Designing a minibinder against a DapH/DapD/GlmU-related protein

The target is a DapH/DapD/GlmU-related protein from Photobacterium kishitanii.

Target sequence: MLPAFPSGSTKLTCVAIKDGDFGQITIGKNSTLQGTSICSYKLVDIGDRVIFGPNVVIMDCSGHAIEKRGTSVELERLKIEPVHIGDDVWIGYGVIILPGVSIGSKSVIGAGSVVTKDIPKGVLAAGNPCVVKRLI

Starting binder sequence: QVLVFNLPPEGEVTFNGIRTTWRPIRDPDDPSRILIQVRIVNDDPDDPNYGDEEVVLLPDDDDGVTEDTVELPDGTIFRLRR

The predicted pose of the binder on its target:
Amino acid sequence: MLPAFPSGSTKLTCVAIKDGDFGQITIGKNSTLQGTSICSYKLVDIGDRVIFGPNVVIMDCSGHAIEKRGTSVELERLKIEPVHIGDDVWIGYGVIILPGVSIGSKSVIGAGSVVTKDIPKGVLAAGNPCVVKRLI
Amino acid sequence: QVLVFNLPPEGEVTFNGIRTTWRPIRDPDDPSRILIQVRIVNDDPDDPNYGDEEVVLLPDDDDGVTEDTVELPDGTIFRLRR
Repeated sequence: MLPAFPSGSTKLTCVAIKDGDFGQITIGKNSTLQGTSICSYKLVDIGDRVIFGPNVVIMDCSGHAIEKRGTSVELERLKIEPVHIGDDVWIGYGVIILPGVSIGSKSVIGAGSVVTKDIPKGVLAAGNPCVVKRLI
Repeated sequence: QVLVFNLPPEGEVTFNGIRTTWRPIRDPDDPSRILIQVRIVNDDPDDPNYGDEEVVLLPDDDDGVTEDTVELPDGTIFRLRR
């Protein structure tokens, strides 16, 4: 059981880039947020009964392209990749979830992990980069 | 639980079956004014109030109103900030 930690306010940000396109955030029933920061350019989709430890960060875009930084072309080359988190997932304190990641249902992500790739359902994963440690 | 949104000109958040969408509109009574239309819809097909809709119009200014609040039917409070 993780101890309760002080946290700031949860902050949900939707970004509109052009032509009325804007980010969407969907959070399922009975999910608990604690100082969680979510930035969505397209879609961050979080299932039911997800428990976030404090200070988790989720983004579906880094906000800059690796190529052509600082140019008008940068906006056209942004890599926006939706994030999906399944039901009954437990995300530990200070976890960072990067664009394009899907976390399968019933998985546990260890505190301080940086999730750069998909995590299958029903596993414990941890680390930077976050890797599967065992089935649970 | 209280959630604080940064309000860009447009956006949509669904939380606990409630879909909240906001966008700028021209004030129908004063075409020179812009308002932020916040549309709140019960989007939970298992809820007896499924499809219920509320529309709230907020001023589009930054002159000292630090937050507006919208209370959802389940008691969740959104704080809307620019």

All structures and outcomes here are computed predictions, not laboratory measurements.

Design 1. Problem: Is p.Glu10Gln/p.Glu12Ile/p.Phe15Tyr predicted to weaken the starting design's binding? Solution: No, it greatly strengthens predicted binding and becomes the running best. The starting binder cannot be placed reliably on the target. Now its loop residue Gln10 hydrogen-bonds to target Asp19 and rests on target Phe22. In binder strand 2, Ile12 lies against target Phe22 and Gln24 and pairs backbones with target Ile25, while binder Tyr15 meets target Ile27 and Leu33. Removing two negative charges plausibly suits this partly acidic, partly nonpolar surface, though no edit is tested alone.

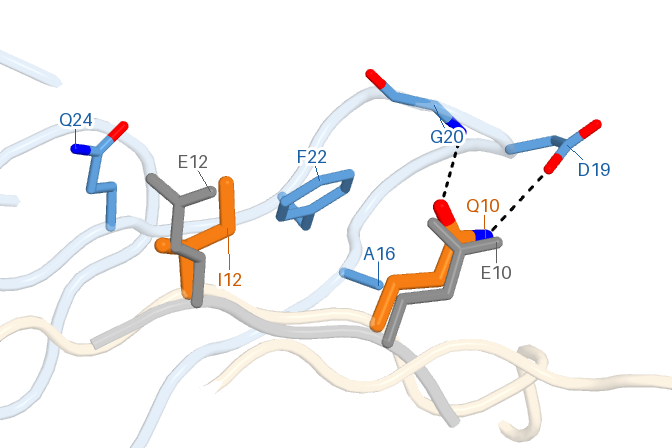
The edits p.Glu12Ile/p.Glu10Gln near target Asp19, Phe22 and Gln24, with old side chains gray, new ones orange and target residues blue. Dashes in these pictures mark polar contacts in a single prediction; some don't hold up in repeat predictions, and the text doesn't count them.

Design 2. Problem: Does p.Gly11Met/p.Trp22Met improve predicted binding to the target? Solution: No, it makes predicted binding much worse. In the running best, Gly11 in strand 2 grazes target Cys14, Phe22 and Gly23, and binder Trp22 in strand 3 covers target Cys14. The variant has no dependable placement. Methionine may crowd the glycine's site, fail to replace the broad tryptophan ring, or both.

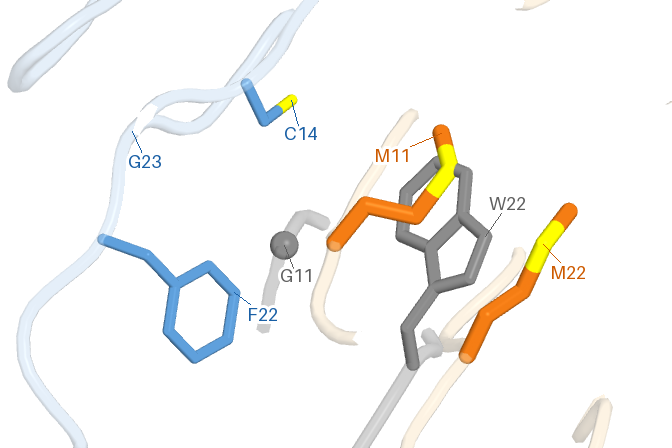
The edits p.Gly11Met/p.Trp22Met beside target Cys14, Phe22 and Gly23.

Design 3. Problem: With p.Arg82Glu, is modelled binding tightened or loosened? Solution: Seemingly neither, so the edit is not kept. The binder's terminal Arg82 has no lasting target contact, whereas Glu82 touches target Lys11 and forms a salt bridge with it. A charge pair at a mobile, water-exposed chain end may be worth little.

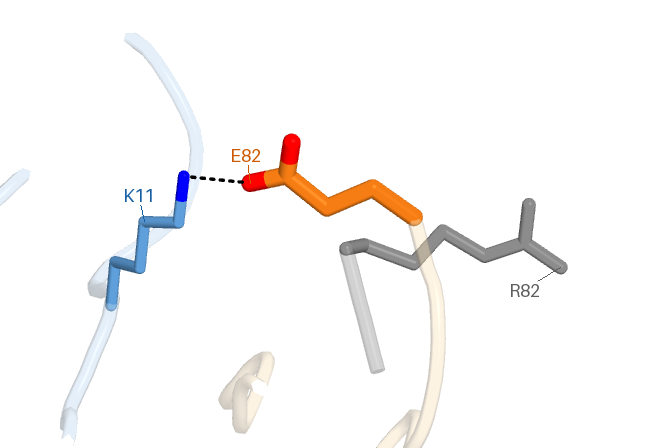
The edit p.Arg82Glu beside target Lys11, with the old binder overlaid on the new pose.

Design 4. Problem: How does p.Phe5Trp/p.Pro8Lys/p.Val13Ala change predicted affinity? Solution: It probably lowers it sharply. Beforehand, binder Phe5 in strand 1 has no consistent partner, binder Pro8 in a loop brushes target Ala16, and binder Val13 in strand 2 sits against target Ile25. Afterwards, no convincing complex emerges. Shrinking the valine may remove useful nonpolar packing, but the other edits could also be responsible.

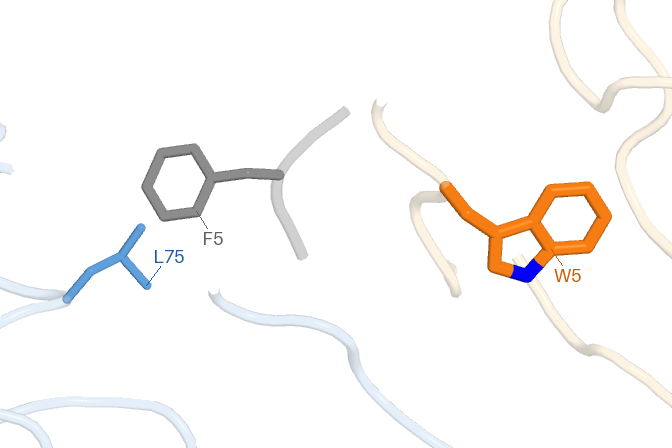
The edit p.Phe5Trp near target Leu75, with the variant overlaid on the earlier design's pose.

Design 5. Problem: Does the p.Gln10Leu/p.Arg82Phe variant show enhanced predicted affinity over the running best? Solution: No, diminished. Binder Leu10 still touches target Phe22, but its side chain cannot make glutamine's hydrogen bond to target Asp19, and the binder shifts. Binder position 82 has no stable contact either way, which leaves the lost hydrogen bond as the likelier cause.

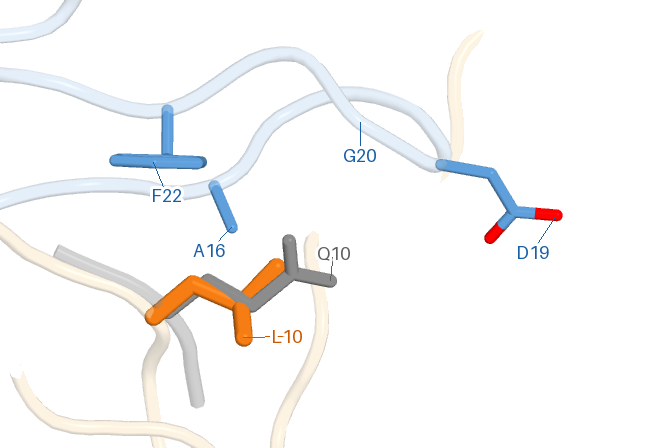
The edit p.Gln10Leu near target Asp19, Gly20 and Phe22.

Design 6. Problem: Assess whether the p.Gly11Met/p.Ile77Arg variant is likely to gain or lose predicted affinity. Solution: It is likely to lose it. Binder Ile77 in strand 7 has no regular target partner, whereas binder Gly11 skims the target, and with both replaced the placement becomes uncertain. Crowding by Met11 is again plausible, although arginine might disturb the binder's own fold.

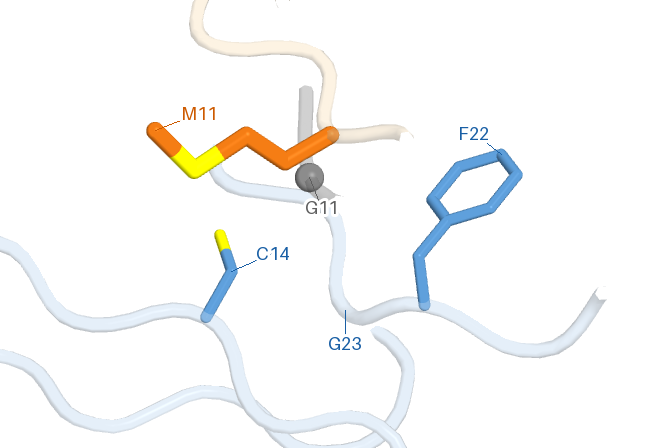
The edit p.Gly11Met beside target Cys14, Phe22 and Gly23.

Design 7. Problem: Does p.Gln1Ser/p.Arg79Trp weaken computed binding? Solution: No, it strengthens it, and both edits join the running best. In binder strand 7, Arg79 only grazes target Leu12, while Trp79 lies against target Lys11. An aromatic ring can cover lysine's hydrocarbon stem without bringing a like charge near. That may matter more than binder Ser1, which gains only a faint contact with target Tyr41.

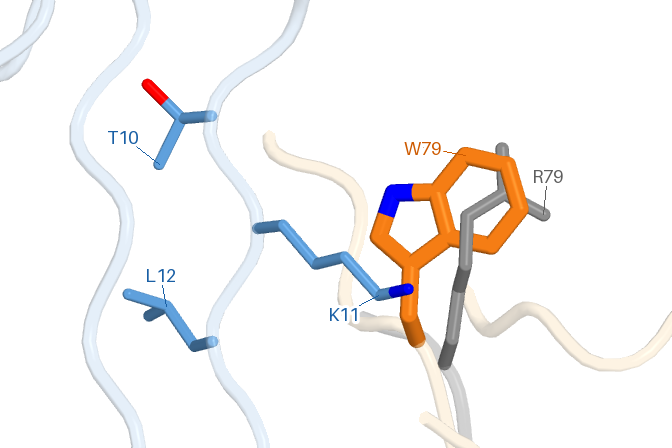
The edit p.Arg79Trp beside target Thr10, Lys11 and Leu12.

Design 8. Problem: Does p.Thr14Ile/p.Tyr15Phe improve modelled binding? Solution: No, it is roughly neutral, and the running best stands. In binder strand 2, Ile14 keeps threonine's backbone hydrogen bonds to target Ile25 and Ile27 and its contact with target Thr26. Binder Phe15, like tyrosine, meets target Ile27 and Leu33. Elsewhere, binder Phe5 reaches target Val15 and binder Ile12 gains a backbone bond to target Gly23, without evident benefit.

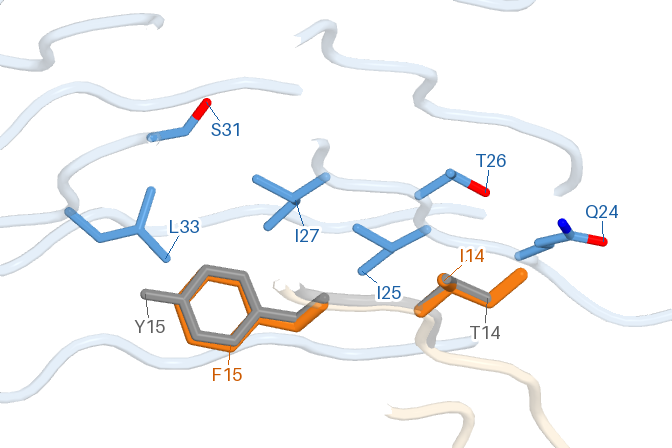
The edits p.Thr14Ile/p.Tyr15Phe near target Ile25, Thr26, Ile27 and Leu33.

Design 9. Problem: With p.Gln10His/p.Gly11Leu/p.Asn16Trp, is predicted binding tightened or loosened? Solution: Greatly loosened, by the look of it. In the running best, Gln10 hydrogen-bonds to target Asp19 and the backbone of target Gly20, while the binder's loop residue Asn16 pairs backbones with target Ile27. The variant finds no reliable fit. Disturbing both ends of strand 2 could explain this, as could added bulk at binder position 11.

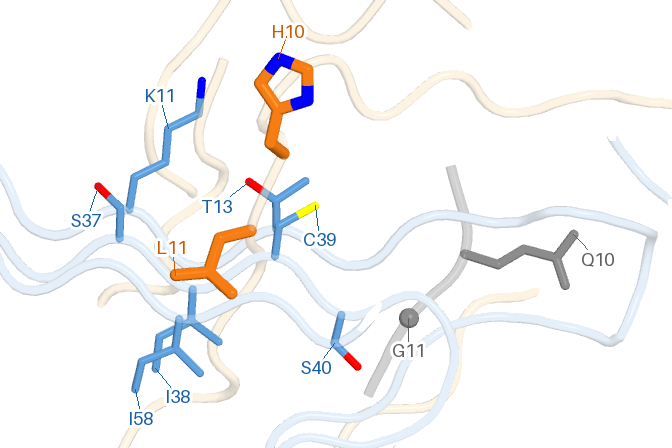
The edits p.Gln10His/p.Gly11Leu overlaid on the earlier design's pose, with target residues including Lys11, Thr13 and Cys39.

Design 10. Problem: How does p.Phe5Ile/p.Pro8Leu change computed affinity? Solution: It probably raises it, giving a new running best. Binder Phe5, which by now contacts target Leu75 and Leu78, gives way to an isoleucine that just brushes target Leu12. Binder Leu8 rests on target Val15, whereas proline only grazes target Ala16. The binder shifts, so that its Val4 forms backbone hydrogen bonds with target Thr10 and Leu12, and its Leu3 meets target Thr10. This added strand pairing plausibly outweighs the contacts lost from binder Leu7 to target Ile17 and from binder Phe78 to target Leu12.

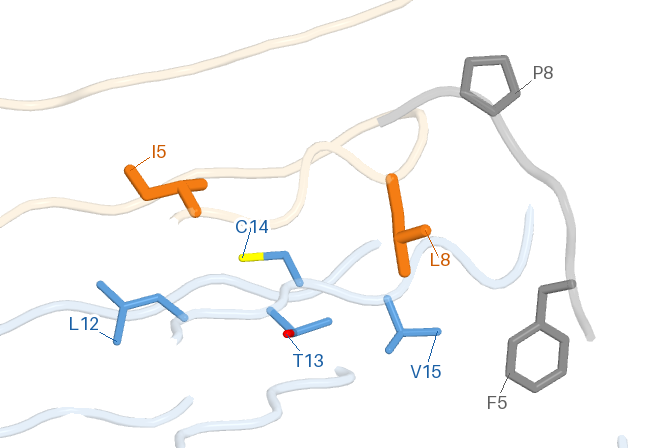
The edits p.Phe5Ile/p.Pro8Leu along target Leu12 to Val15, with the old binder overlaid on the new pose.

Design 11. Problem: Does the p.Leu8Lys/p.Tyr15Lys variant show enhanced modelled affinity over the running best? Solution: No, diminished. Binder Lys8 gives up leucine's contact with target Val15 and merely skims target Thr13 and Cys14. Binder Lys15 keeps target Ile27 but loses target Leu33. The salt bridge from binder Asp46 to target Lys29 also disappears. Charged side chains seem ill suited to these nonpolar patches, even though a like-charge encounter between binder Arg81 and target Lys11 is relieved.

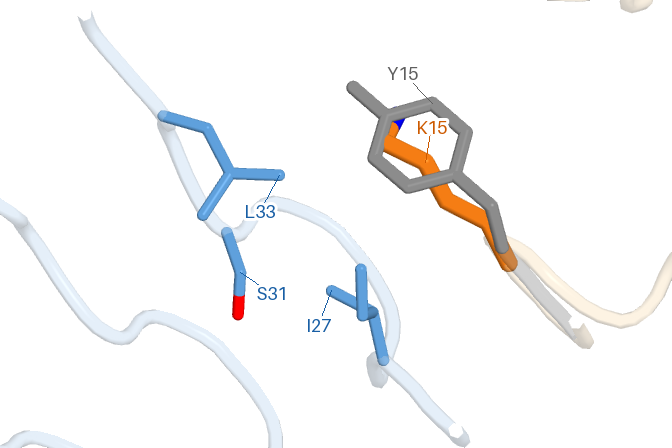
The edit p.Tyr15Lys near target Ile27, Ser31 and Leu33.

Design 12. Problem: Assess whether the p.Asp44Gly variant is expected to gain or lose affinity. Solution: It is expected to lose a great deal. The binder's loop residue Asp44 lies against target Lys29 in a salt bridge, and with glycine the complex is no longer confidently modelled. This lone edit shows that the position matters, probably through the charge pair, though glycine may also loosen the loop.

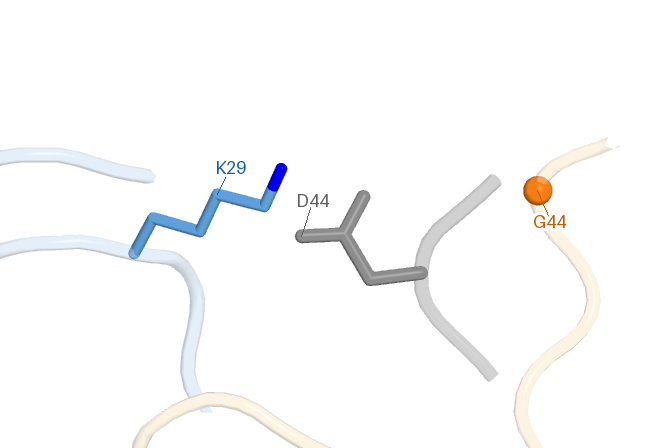
The edit p.Asp44Gly beside target Lys29, with the variant overlaid on the earlier design's pose.

Design 13. Problem: Does p.Leu8Ala/p.Tyr15Met weaken predicted binding? Solution: Yes, it does. Binder Ala8 loses target Val15 and only brushes target Cys14 and Ala16, while binder Met15 holds target Ile27 but not Leu33. The backbone bond from binder Ile12 to target Gly23 also goes. New contacts from binder Pro9 to target Ala16 and from binder Asn16 to target Asn30 do not compensate. Both replacements are nonpolar, suggesting that size and shape count too.

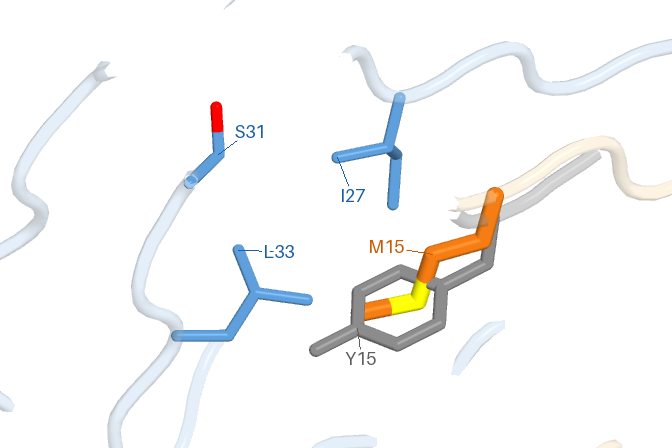
The edit p.Tyr15Met near target Ile27, Ser31 and Leu33.

Design 14. Problem: Does p.Val2Thr/p.Gly11Leu improve computed binding? Solution: No, it makes it far worse. Binder Val2 in strand 1 scarcely reaches target Thr10, and threonine is similar in size, so leucine at binder position 11 is the likelier reason that no trustworthy complex emerges. Every design replacing Gly11 fares worse, suggesting a lack of room, though each carries another edit.

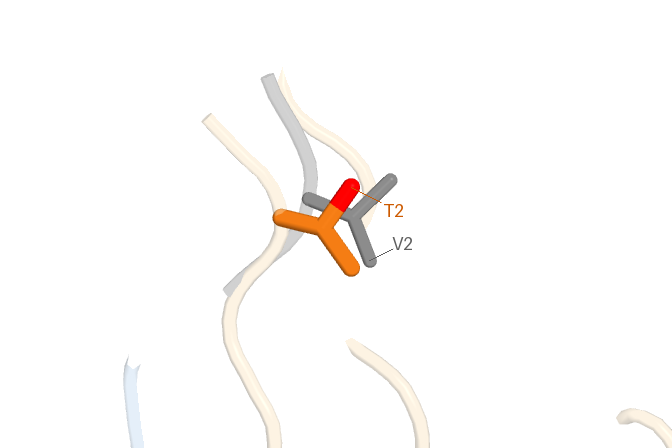
The edit p.Val2Thr, with no target residue near enough to draw.

Design 15. Problem: With p.Ile5Phe, is modelled binding tightened or loosened? Solution: Loosened, by the look of it. Restoring binder Phe5 removes a light touch on target Leu12, and binder Ile12 loses its backbone bond to target Gly23. This reversal isolates a benefit from binder Ile5. With so little direct contact, the β-branched residue may act by steadying strand 1.

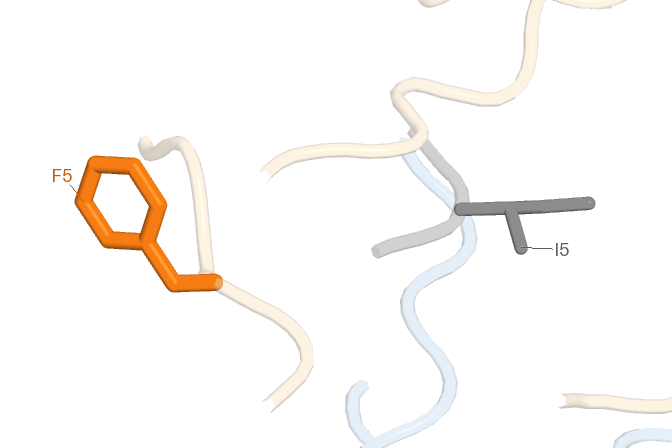
The edit p.Ile5Phe, with the old binder overlaid on the new pose and no target residue near enough to draw.

Design 16. Problem: How does p.Thr14Ile change predicted affinity? Solution: It probably raises it, and the edit is kept. Binder Ile14 retains the backbone bonds to target Ile25 and Ile27 and the contact with target Thr26. Elsewhere, binder Tyr15 loses target Leu33, and binder Arg81 no longer sits near the like charge of target Lys11. These contacts do not clearly explain the gain. The neutral result of design 8 may reflect its accompanying p.Tyr15Phe or its earlier background.

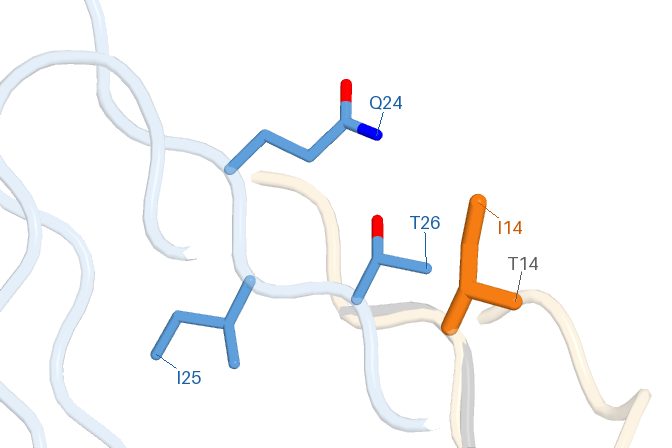
The edit p.Thr14Ile beside target Gln24, Ile25 and Thr26.

Design 16 is the overall best, with a confidently modelled interface and far better predicted binding than the start. It carries p.Gln1Ser/p.Phe5Ile/p.Pro8Leu/p.Glu10Gln/p.Glu12Ile/p.Thr14Ile/p.Phe15Tyr/p.Arg79Trp.

Final binder sequence: SVLVINLLPQGIVIYNGIRTTWRPIRDPDDPSRILIQVRIVNDDPDDPNYGDEEVVLLPDDDDGVTEDTVELPDGTIFWLRR

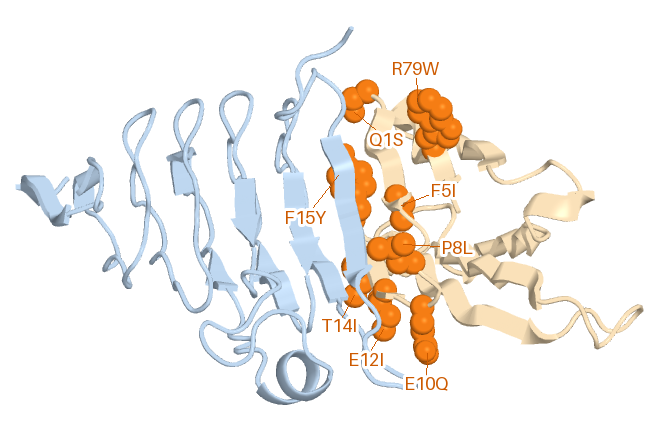
The whole final complex, with the target pale blue, the binder pale orange and side chains that differ from the start as orange spheres.

The predictions favor a binder that pairs backbones with two stretches of the target. Binder Val4 and Asn6 bond to target Thr10 and Leu12, while binder Ile12, Ile14 and Asn16 bond along target Gly23, Ile25 and Ile27.

Around this framework they favor β-branched, nonpolar side chains at binder positions 5, 12, 13 and 14, leucine at 8 (finally resting on target Thr13), and aromatic rings at 15 and 22, against target Ile27 and Cys14. They also favor a neutral hydrogen-bond donor at binder position 10, near target Asp19 and Gly20, and acidic residues at binder positions 44 and 46, facing target Lys29. Single edits support binder Ile5, Ile14 and Asp44, while the rest is inferred from contacts and combined edits.

The predictions argue against adding bulk at binder Gly11, removing binder Asp44, placing a large aromatic at binder position 5, or trading the packing at binder positions 8 and 15 for charged or smaller side chains.